# A minibinder for a TetR family regulator

The target was a TetR family transcriptional regulator from Alphaproteobacteria.

Target sequence: MPRPRSISDEALLDAALGLMARTGPEGLSFAALSSASGLAPATLVQRFGSRDRLMEAALLRAWDRLDAETAAADADCPVTPQGAVALLVRLSGAPDGPDTHGEGLLLLREDFRRPVLRARGAAWGTALATALGRRIAPGNPKSVALGRLMASQWQGAVIWWGFSRTGTLAETVSAELSAWLRLTARA

Starting minibinder: MTREELPELFMELVFEFGLAIQPKRTKYREALYRPGGPEAEEAKRDYDEMVRFYMRRFNEVGREIDR

In silico complex, binder last:
């Protein structure tokens, strides 16, 4: 007899994230998740209730993963300005393919539209700004504000890479954030 | 190597790290998106080992920079 056939909610939410990473939020359906998981669509409806609830649960899981990754990077990366760049490189997970990068922006739109997801993004942004600030401006009363400026520069680098596609995202983040550090140290 | 060269070495390691982890992260992410199978656990271990390797190197160079 094979193992119990139930696929965990977490595994199903990861499959849903995979569908949306490839096709954007509009590619998510119970039929598509049924094909990806092997579970009947009715079973998936019983577990998640609606497509809208499925999407929100999947996006909450993505925030849980990013929070954990950010906390791990904060714990592991050296507490130095260069370590802040390493932290951002570690968090720069966009794939090389153009379809996946653009579909990630459509998912970000869903994060903005839903109050619970927006709150997760705001909390994550504060944690990131704190982690960066203690690396680039230790002991400074403005350290979190400076960390947020670095995070903003990082997000800008990600957006511009989406247009240029010159090199990998990791190369762009490394080069541009190290240049930003040199320029801001001089000021 | 001089102490003045250590920050540049650190940034070279950051660049190398980004290149090294990207294919392992992609493999892990893709394995996560397929329900079941041992491939996600293996890909995660490979990714975590590579990250741990570079964090050790970053911390060694960072301590050399630190006064």
């Amino acid at each position: 007899m094979p193992r119990p056939r139930s696929i965990s909610d977490e595994a199903l939410l990861d499959a849903a994230l995979g569908l949306m990473a490839r096709t954007g939020p509009e590619g998510l359906s119970f039929a598509a998740l049924s094909s990806a998981s092997g579970l009947a669509p009715a079973t998936l409806v019983q577990r998640f209730g609606s497509r809208d609830r499925l999407m929100e649960a999947a996006l909450l899981r993505a925030w849980d993963r990013l929070d954990a990754e950010t906390a791990a990077a904060d714990a592991d990366c050296p507490v130095t300005p260069q370590g802040a760049v390493a932290l951002l490189v570690r968090l720069s997970g966009a794939p090389d393919g153009p379809d996946t990068h653009g579909e990630g922006l459509l998912l970000l739109r869903e994060d903005f539209r839903r109050p619970v997801l927006r709150a997760r993004g705001a909390a994550w942004g504060t944690a990131l700004a704190t982690a960066l600030g203690r690396r680039i401006a230790p002991g400074n009363p403005k350290s979190v504000a400076l960390g947020r400026l670095m995070a903003s520069q990082w997000q800008g680098a990600v957006i511009w890479w989406g247009f240029s596609r010159t090199g990998t995202l990791a190369e762009t983040v490394s080069a541009e954030l190290s240049a930003w550090l040199r320029l801001t140290a001089r000021a | 190597m001089t102490r003045e060269e250590l920050p540049e070495l650190f940034m070279e390691l950051v660049f190398e790290f980004g290149l090294a982890i990207q294919p392992k992260r992609t493999k892990y992410r893709e394995a996560l998106y397929r329900p079941g199978g041992p491939e996600a656990e293996e890909a995660k271990r490979d990714y975590d080992e590579m990250v741990r390797f570079y964090m050790r190197r970053f911390n060694e160079v960072g301590r050399e920079i630190d006064r």

Every structure and outcome here was predicted by a structural model, and none was verified by measurement.

## Contacts from both binder helices

The first variant combined Gln22→Arg/Met55→Arg. Gln22, on the binder's first helix, had rested against target Thr168, and Met55, on the second, against target Asp76 and Cys77. What the pair did to predicted binding was reduce it sharply, so the starting design remained the incumbent, the best so far. The model could not place the variant reliably, and this result alone could not say which arginine was responsible.

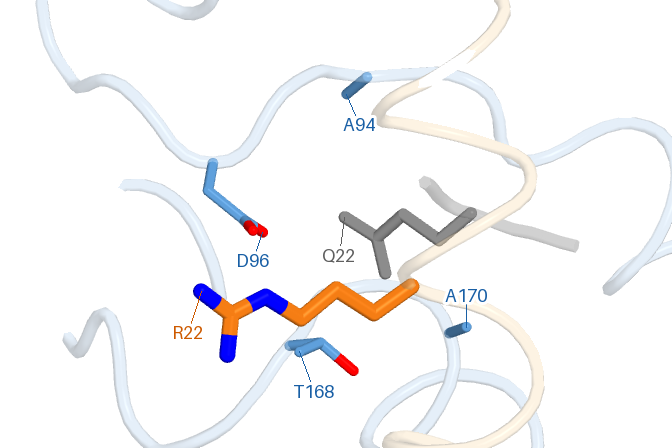
Gln22→Arg overlaid on the earlier pose near target Thr168 and Ala170, with the old side chain gray, the new one orange and target residues blue. Dashes in these pictures mark polar contacts in a single prediction; the discussion ignores those that don't recur across predictions.

Next came Val14→Phe, where the binder's first helix met target Val85, Ala86 and Val89. By the model's reckoning, this was a far weaker binder than the incumbent. No dependable arrangement emerged. Those helical target residues offered a nonpolar surface, but probably too little room for an aromatic ring.

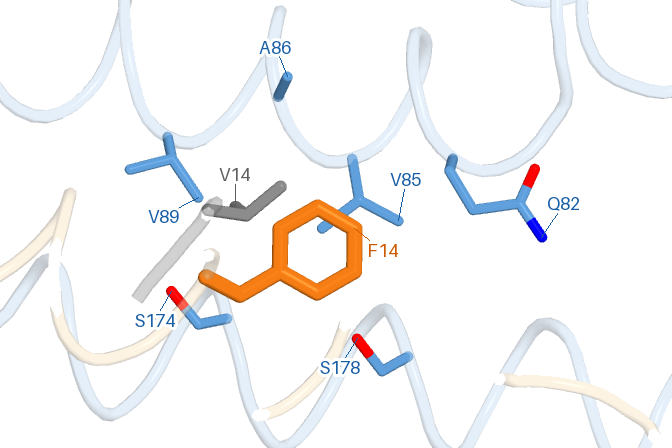
Val14→Phe beside target Val85, Ala86 and Val89.

## The target surface at Gly93 and Asp76

Arg25→Leu replaced a first-helix arginine that had hydrogen-bonded to the backbone of target Arg90 and Ser92 and leaned on Gly93. The predicted effect on target engagement was a reduction relative to the incumbent. Leucine lay against target Gly93 and Pro95, and the binder shifted, its Tyr33 trading target Leu17 for Arg22. A hydrocarbon side chain cannot form hydrogen bonds, and the new packing apparently did not compensate.

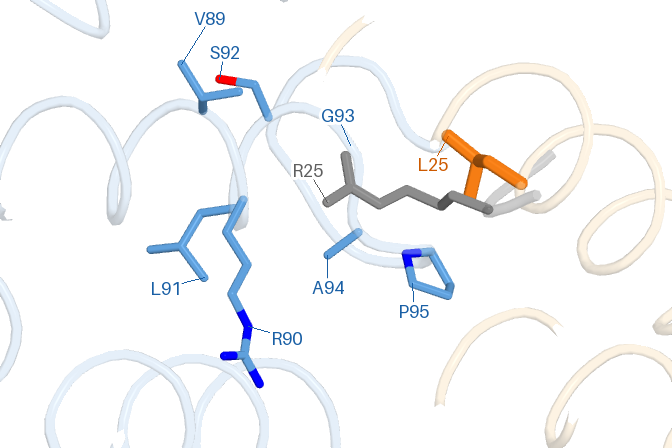
Arg25→Leu near target Arg90, Ser92, Gly93 and Pro95.

Met55→Arg was then tried alone, at the binder's contact with target Asp76 and Cys77. What it did to modelled binding was cut it far below the incumbent's, leaving no trustworthy pose. This replacement was therefore enough to account for the first result, and Gln22→Arg remained unjudged. You might have expected a salt bridge to Asp76, but burying a charge with target Arg90 nearby may have cost too much.

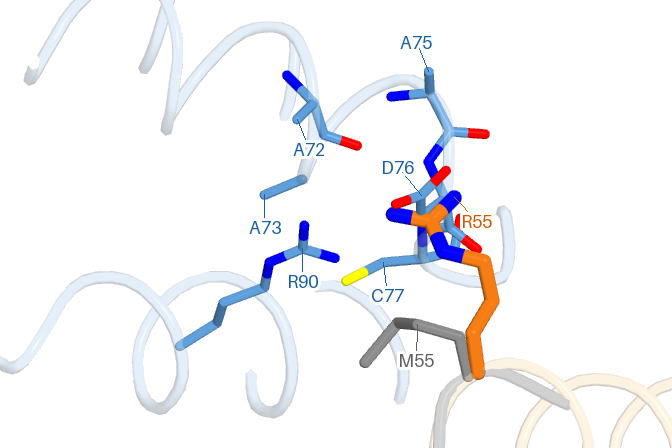
Met55→Arg overlaid on the earlier pose near target Asp76, Cys77 and Arg90.

Met11→Val/Arg25→Phe changed the first helix in two places. Met11 had reached target Gln82, Val85 and Ser178, while Arg25 had held the target backbone near Gly93. The model judged this variant a much weaker binder than the incumbent and could not settle its position. Valine's shorter reach or phenylalanine's nonpolar bulk could have been to blame, but their effects were not separated.

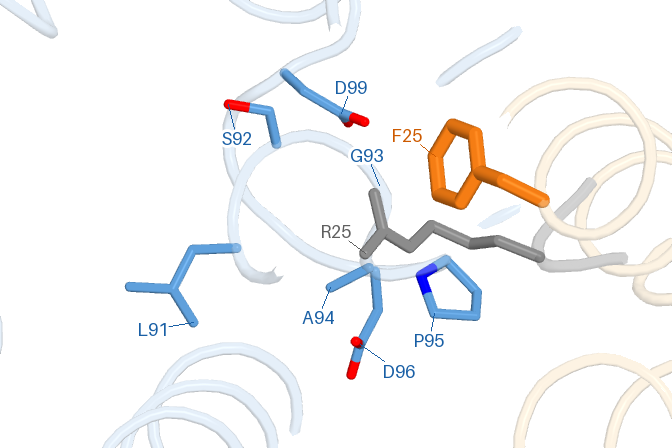
Arg25→Phe near target Ser92, Gly93 and Pro95.

Arg25→Ala trimmed that same backbone-bonding arginine to a methyl group. The computed effect on engagement was a large drop from the incumbent. With no credible complex to inspect, we could only infer that this design missed the arginine's interactions and got too little in return.

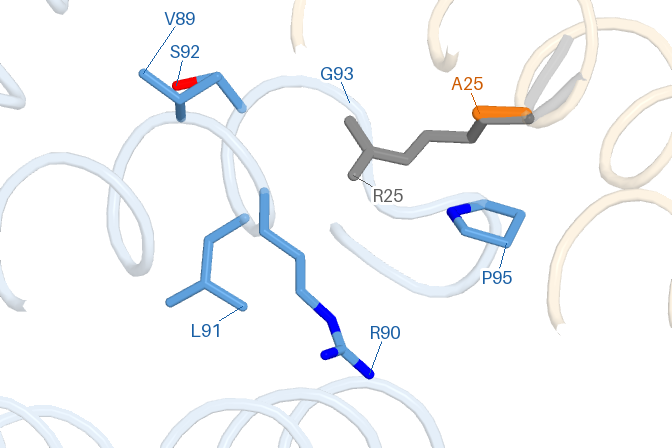
Arg25→Ala near target Arg90, Ser92 and Gly93.

Arg25→Ser put a small hydroxyl group where arginine had reached target Arg90, Ser92 and Gly93. What this did to predicted binding was improve it, and the variant became the incumbent. Serine hydrogen-bonded to the backbone of target Gly93. Around it, binder Ile21 met Gly93, binder Tyr28 met target Pro95, and binder Arg29 bonded to the Pro95 backbone. A short polar residue plausibly helped this stretch of helix settle against the target, so the gain may have owed as much to the neighbours as to serine's own bond.

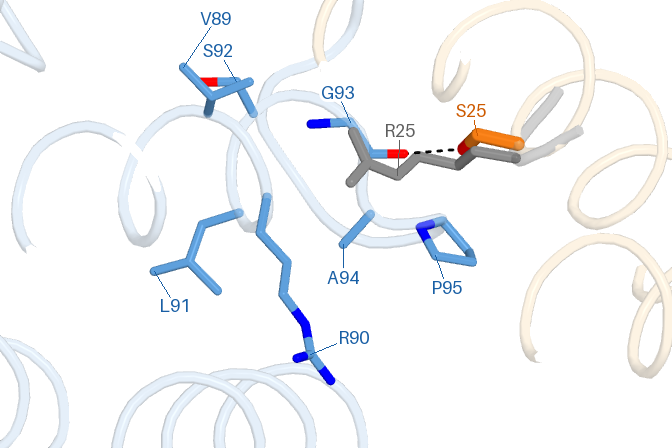
Arg25→Ser near target Gly93, Ala94 and Pro95.

## The target's Pro78 loop and adjoining helix

With Ser25 carried forward, Phe58→Leu replaced a second-helix ring that had spanned target Pro78 and Ala86. By the model's reckoning, this was a stronger binder than the incumbent, and it took over. Leucine kept the contact with Pro78 and gave up Ala86. The contacts alone did not explain the gain, though a smaller nonpolar side chain may have fitted more comfortably beside the loop.

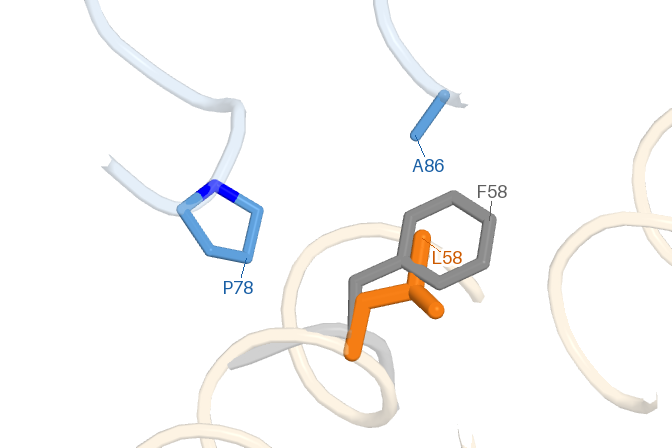
Phe58→Leu beside target Pro78 and Ala86.

On the design now holding Ser25 and Leu58, Phe17→Trp enlarged a first-helix ring that had lain against target Val89 and Arg90. Predicted engagement fell far below the incumbent's. Tryptophan added target Ala86, but binder Ile21 lost target Arg90 and binder Leu58 lost target Pro78. The larger ring may have propped the surfaces apart.

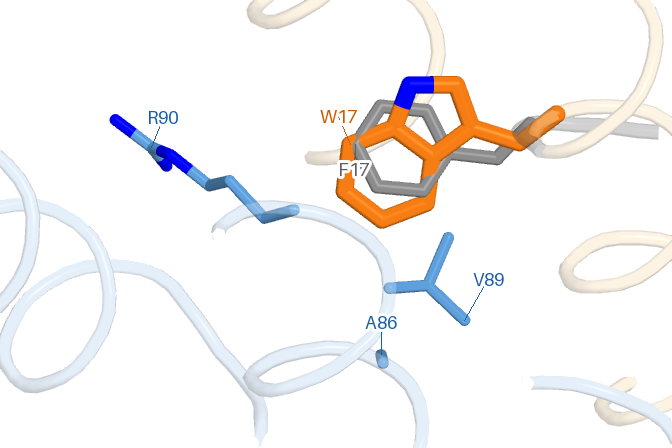
Phe17→Trp beside target Ala86, Val89 and Arg90.

Val14→Ile added one carbon to the binder residue then touching target Ala86 and Val89. What it did to computed binding, relative to the incumbent, was reduce it. Notice that isoleucine touched more of the target, reaching Gln82 and Val85 too. Together with the phenylalanine result, this suggested a site already filled by valine, where extra bulk meant crowding.

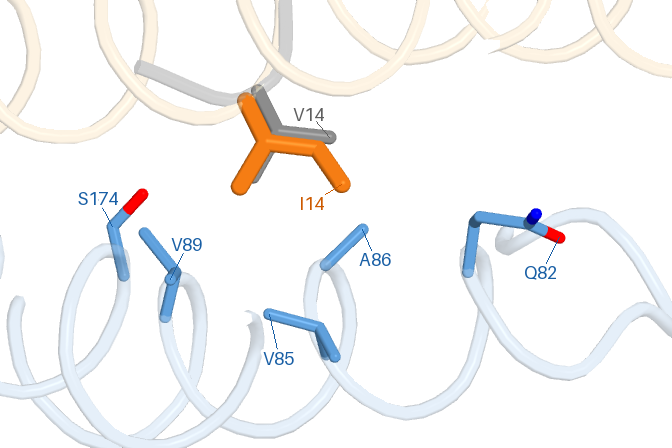
Val14→Ile among target Gln82, Val85, Ala86 and Val89.

Leu58→Asp brought a negative charge to the binder's contact with target Pro78. The model rated this variant far weaker than the incumbent and found no convincing placement. A proline ring offers a carboxylate no hydrogen-bond donor, so aspartate would probably have shed water there for little return.

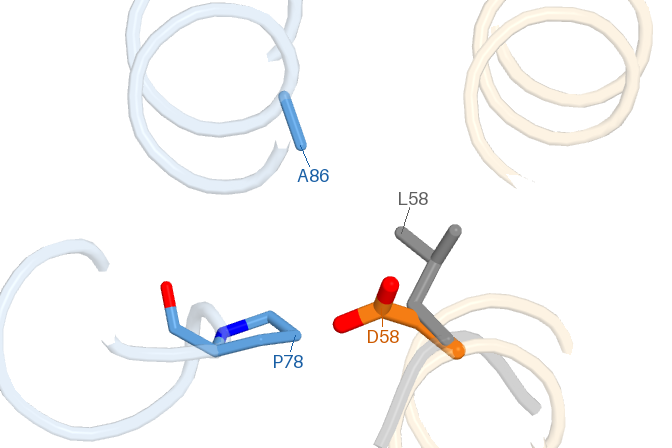
Leu58→Asp overlaid on the earlier pose near target Pro78 and Ala86.

Leu58→Ala shortened the side chain facing target Pro78 while keeping it nonpolar. The predicted effect on engagement was another steep loss against the incumbent, again with the pose unresolved. So charge was probably not the whole story. The position seemed to need enough hydrocarbon to reach the proline, which leucine and phenylalanine both supplied.

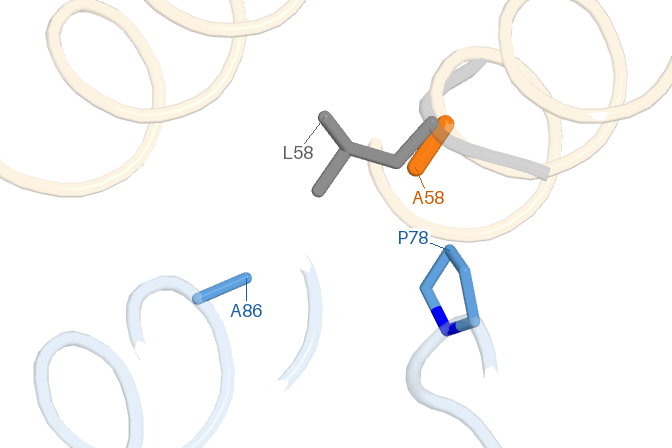
Leu58→Ala overlaid on the earlier pose near target Pro78 and Ala86.

Met55→Gln placed an amide where the binder's methionine had met target Asp76 and Cys77. What it did to predicted binding was essentially nothing, and the incumbent kept methionine. Glutamine stayed against Asp76 and hydrogen-bonded to its backbone, but left Cys77. Among other shifts, binder Phe10 gained target Ala86 while binder Leu58 lost target Pro78. Gains and losses may have cancelled, with a neutral side chain of similar length fitting where arginine had not.

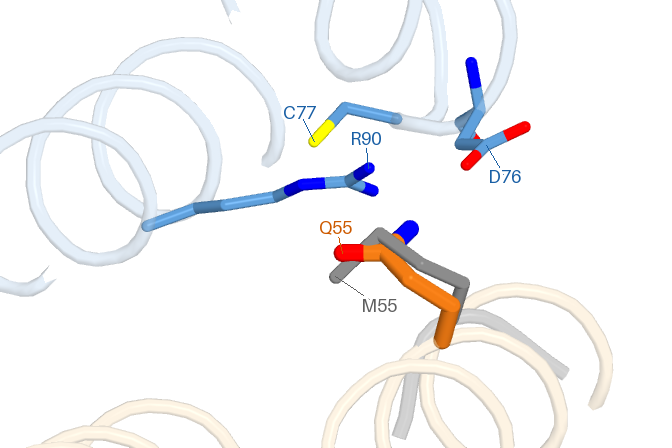
Met55→Gln near target Asp76, Cys77 and Arg90.

## The target patch around Thr168 and Glu171

Phe15→Ile/Leu19→Asn changed adjacent turns of the binder's first helix. In the incumbent, Phe15 had touched target Ser174, and Leu19 target Glu171. By the model's reckoning, the variant was a stronger binder, and both replacements passed into the new incumbent. Ile15 lay against Glu171 and Ser174, while Asn19 hydrogen-bonded to target Thr168. Elsewhere, binder Ser25 gained target Pro95, and some contacts lapsed, including that of binder Phe17 with target Val89. This polar patch may have suited less hydrophobic bulk and an amide partner, but neither replacement could be credited alone.

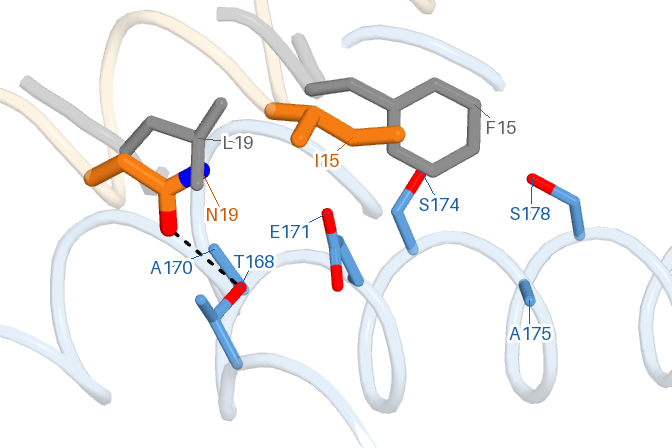
Phe15→Ile/Leu19→Asn near target Thr168, Glu171 and Ser174.

## The target stretch from Arg90 to Pro95

Ile21→Gln made a first-helix residue polar where it had rested on target Gly93. Modelled engagement was comparable to the incumbent's, so isoleucine stayed. Glutamine kept Gly93, reached target Arg90 and hydrogen-bonded to its backbone. Binder Tyr28 also gained a bond to target Arg65, while binder Tyr47 lost its bond to target Glu69. The new bonds brought no net benefit, perhaps because they mostly displaced bonds to water.

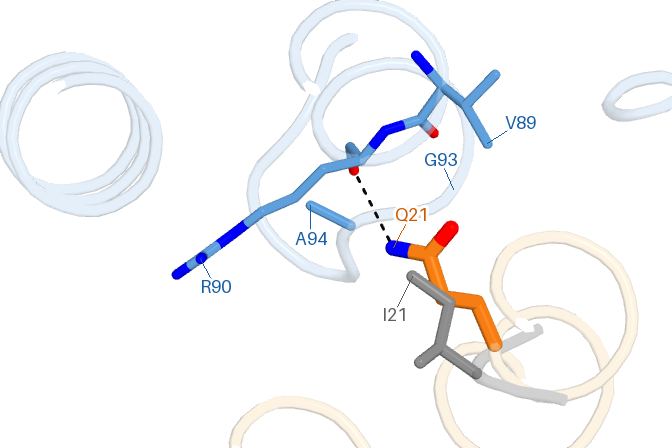
Ile21→Gln near target Arg90 and Gly93.

Ser25→Ala removed the hydroxyl from the binder residue that had bonded to the target's Gly93 backbone and touched Pro95. What it did to predicted binding was next to nothing, and the incumbent retained serine. Alanine nestled against target Ala94 and Pro95 without the hydrogen bond. Recall that alanine here had been very costly in the starting design. The intervening replacements may have secured the binder enough that a small residue now sufficed.

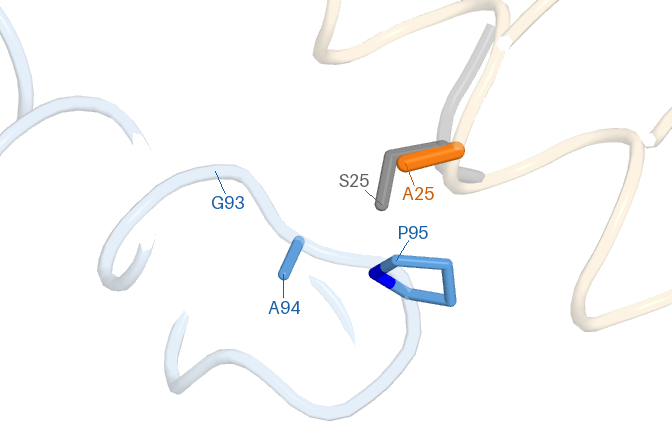
Ser25→Ala beside target Gly93, Ala94 and Pro95.

Phe17→Trp was tried again in this newer background, where the binder's phenylalanine touched only target Arg90. The model again made it a far weaker binder than the incumbent. Tryptophan added target Val89, but binder Ile21 came away from target Gly93 and binder Ser25 from target Pro95. In both backgrounds, then, the larger ring seemed to gain local contact by unseating other parts of the binder.

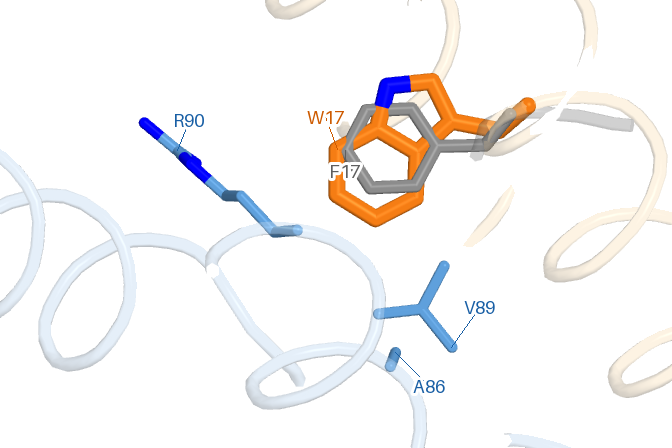
Phe17→Trp near target Ala86, Val89 and Arg90.

Ile21→Leu moved the branch point of the binder side chain resting on target Gly93. The predicted effect on engagement was negligible, and the incumbent stood. Leucine touched target Arg90 as well as Gly93. With glutamine also tolerated, this position appeared fairly indifferent to the shape and polarity of a medium-sized residue.

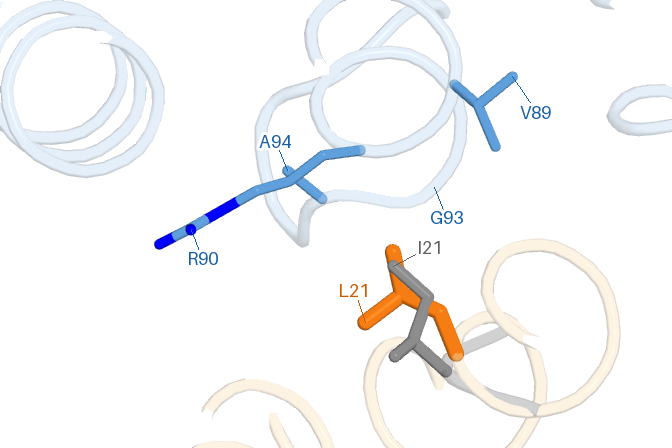
Ile21→Leu near target Arg90 and Gly93.

## The interface as a whole

The best design overall carried Phe15→Ile/Leu19→Asn/Arg25→Ser/Phe58→Leu. It was predicted to bind far better than the start, and the model was confident of its interface.

Final sequence: MTREELPELFMELVIEFGNAIQPKSTKYREALYRPGGPEAEEAKRDYDEMVRFYMRRLNEVGREIDR

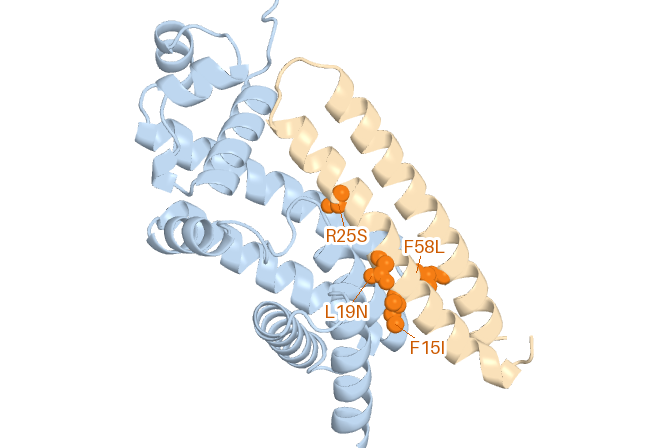
The final complex, with the target pale blue, the binder pale orange and side chains that differ from the start as orange spheres.

So what did this target want? The predictions favored a nonpolar core of carefully sized side chains. Binder Phe10, Met11, Val14 and Phe17 covered the target from Pro78 to Arg90, although the first two were never varied alone. Valine was preferred at binder position 14 and phenylalanine at 17. On the second helix, position 58 did best with leucine, even though its contact with target Pro78 was not evident in the final model, and position 55 accepted neutral methionine or glutamine.

Around that core, the predictions favored a small residue at binder position 25, facing target Gly93 and Pro95: serine, or alanine once the later replacements were present. They also favored binder Ile15 and Asn19 together against the target's polar Thr168, Glu171 and Ser174. Binder position 21 took isoleucine, leucine or glutamine about equally.

They argued against extra bulk at binder positions 14 and 17, arginine at 55, aspartate or alanine at 58, and leucine at 25. On this target, a side chain that touched more was often predicted to do no better, or worse, than one that simply fitted.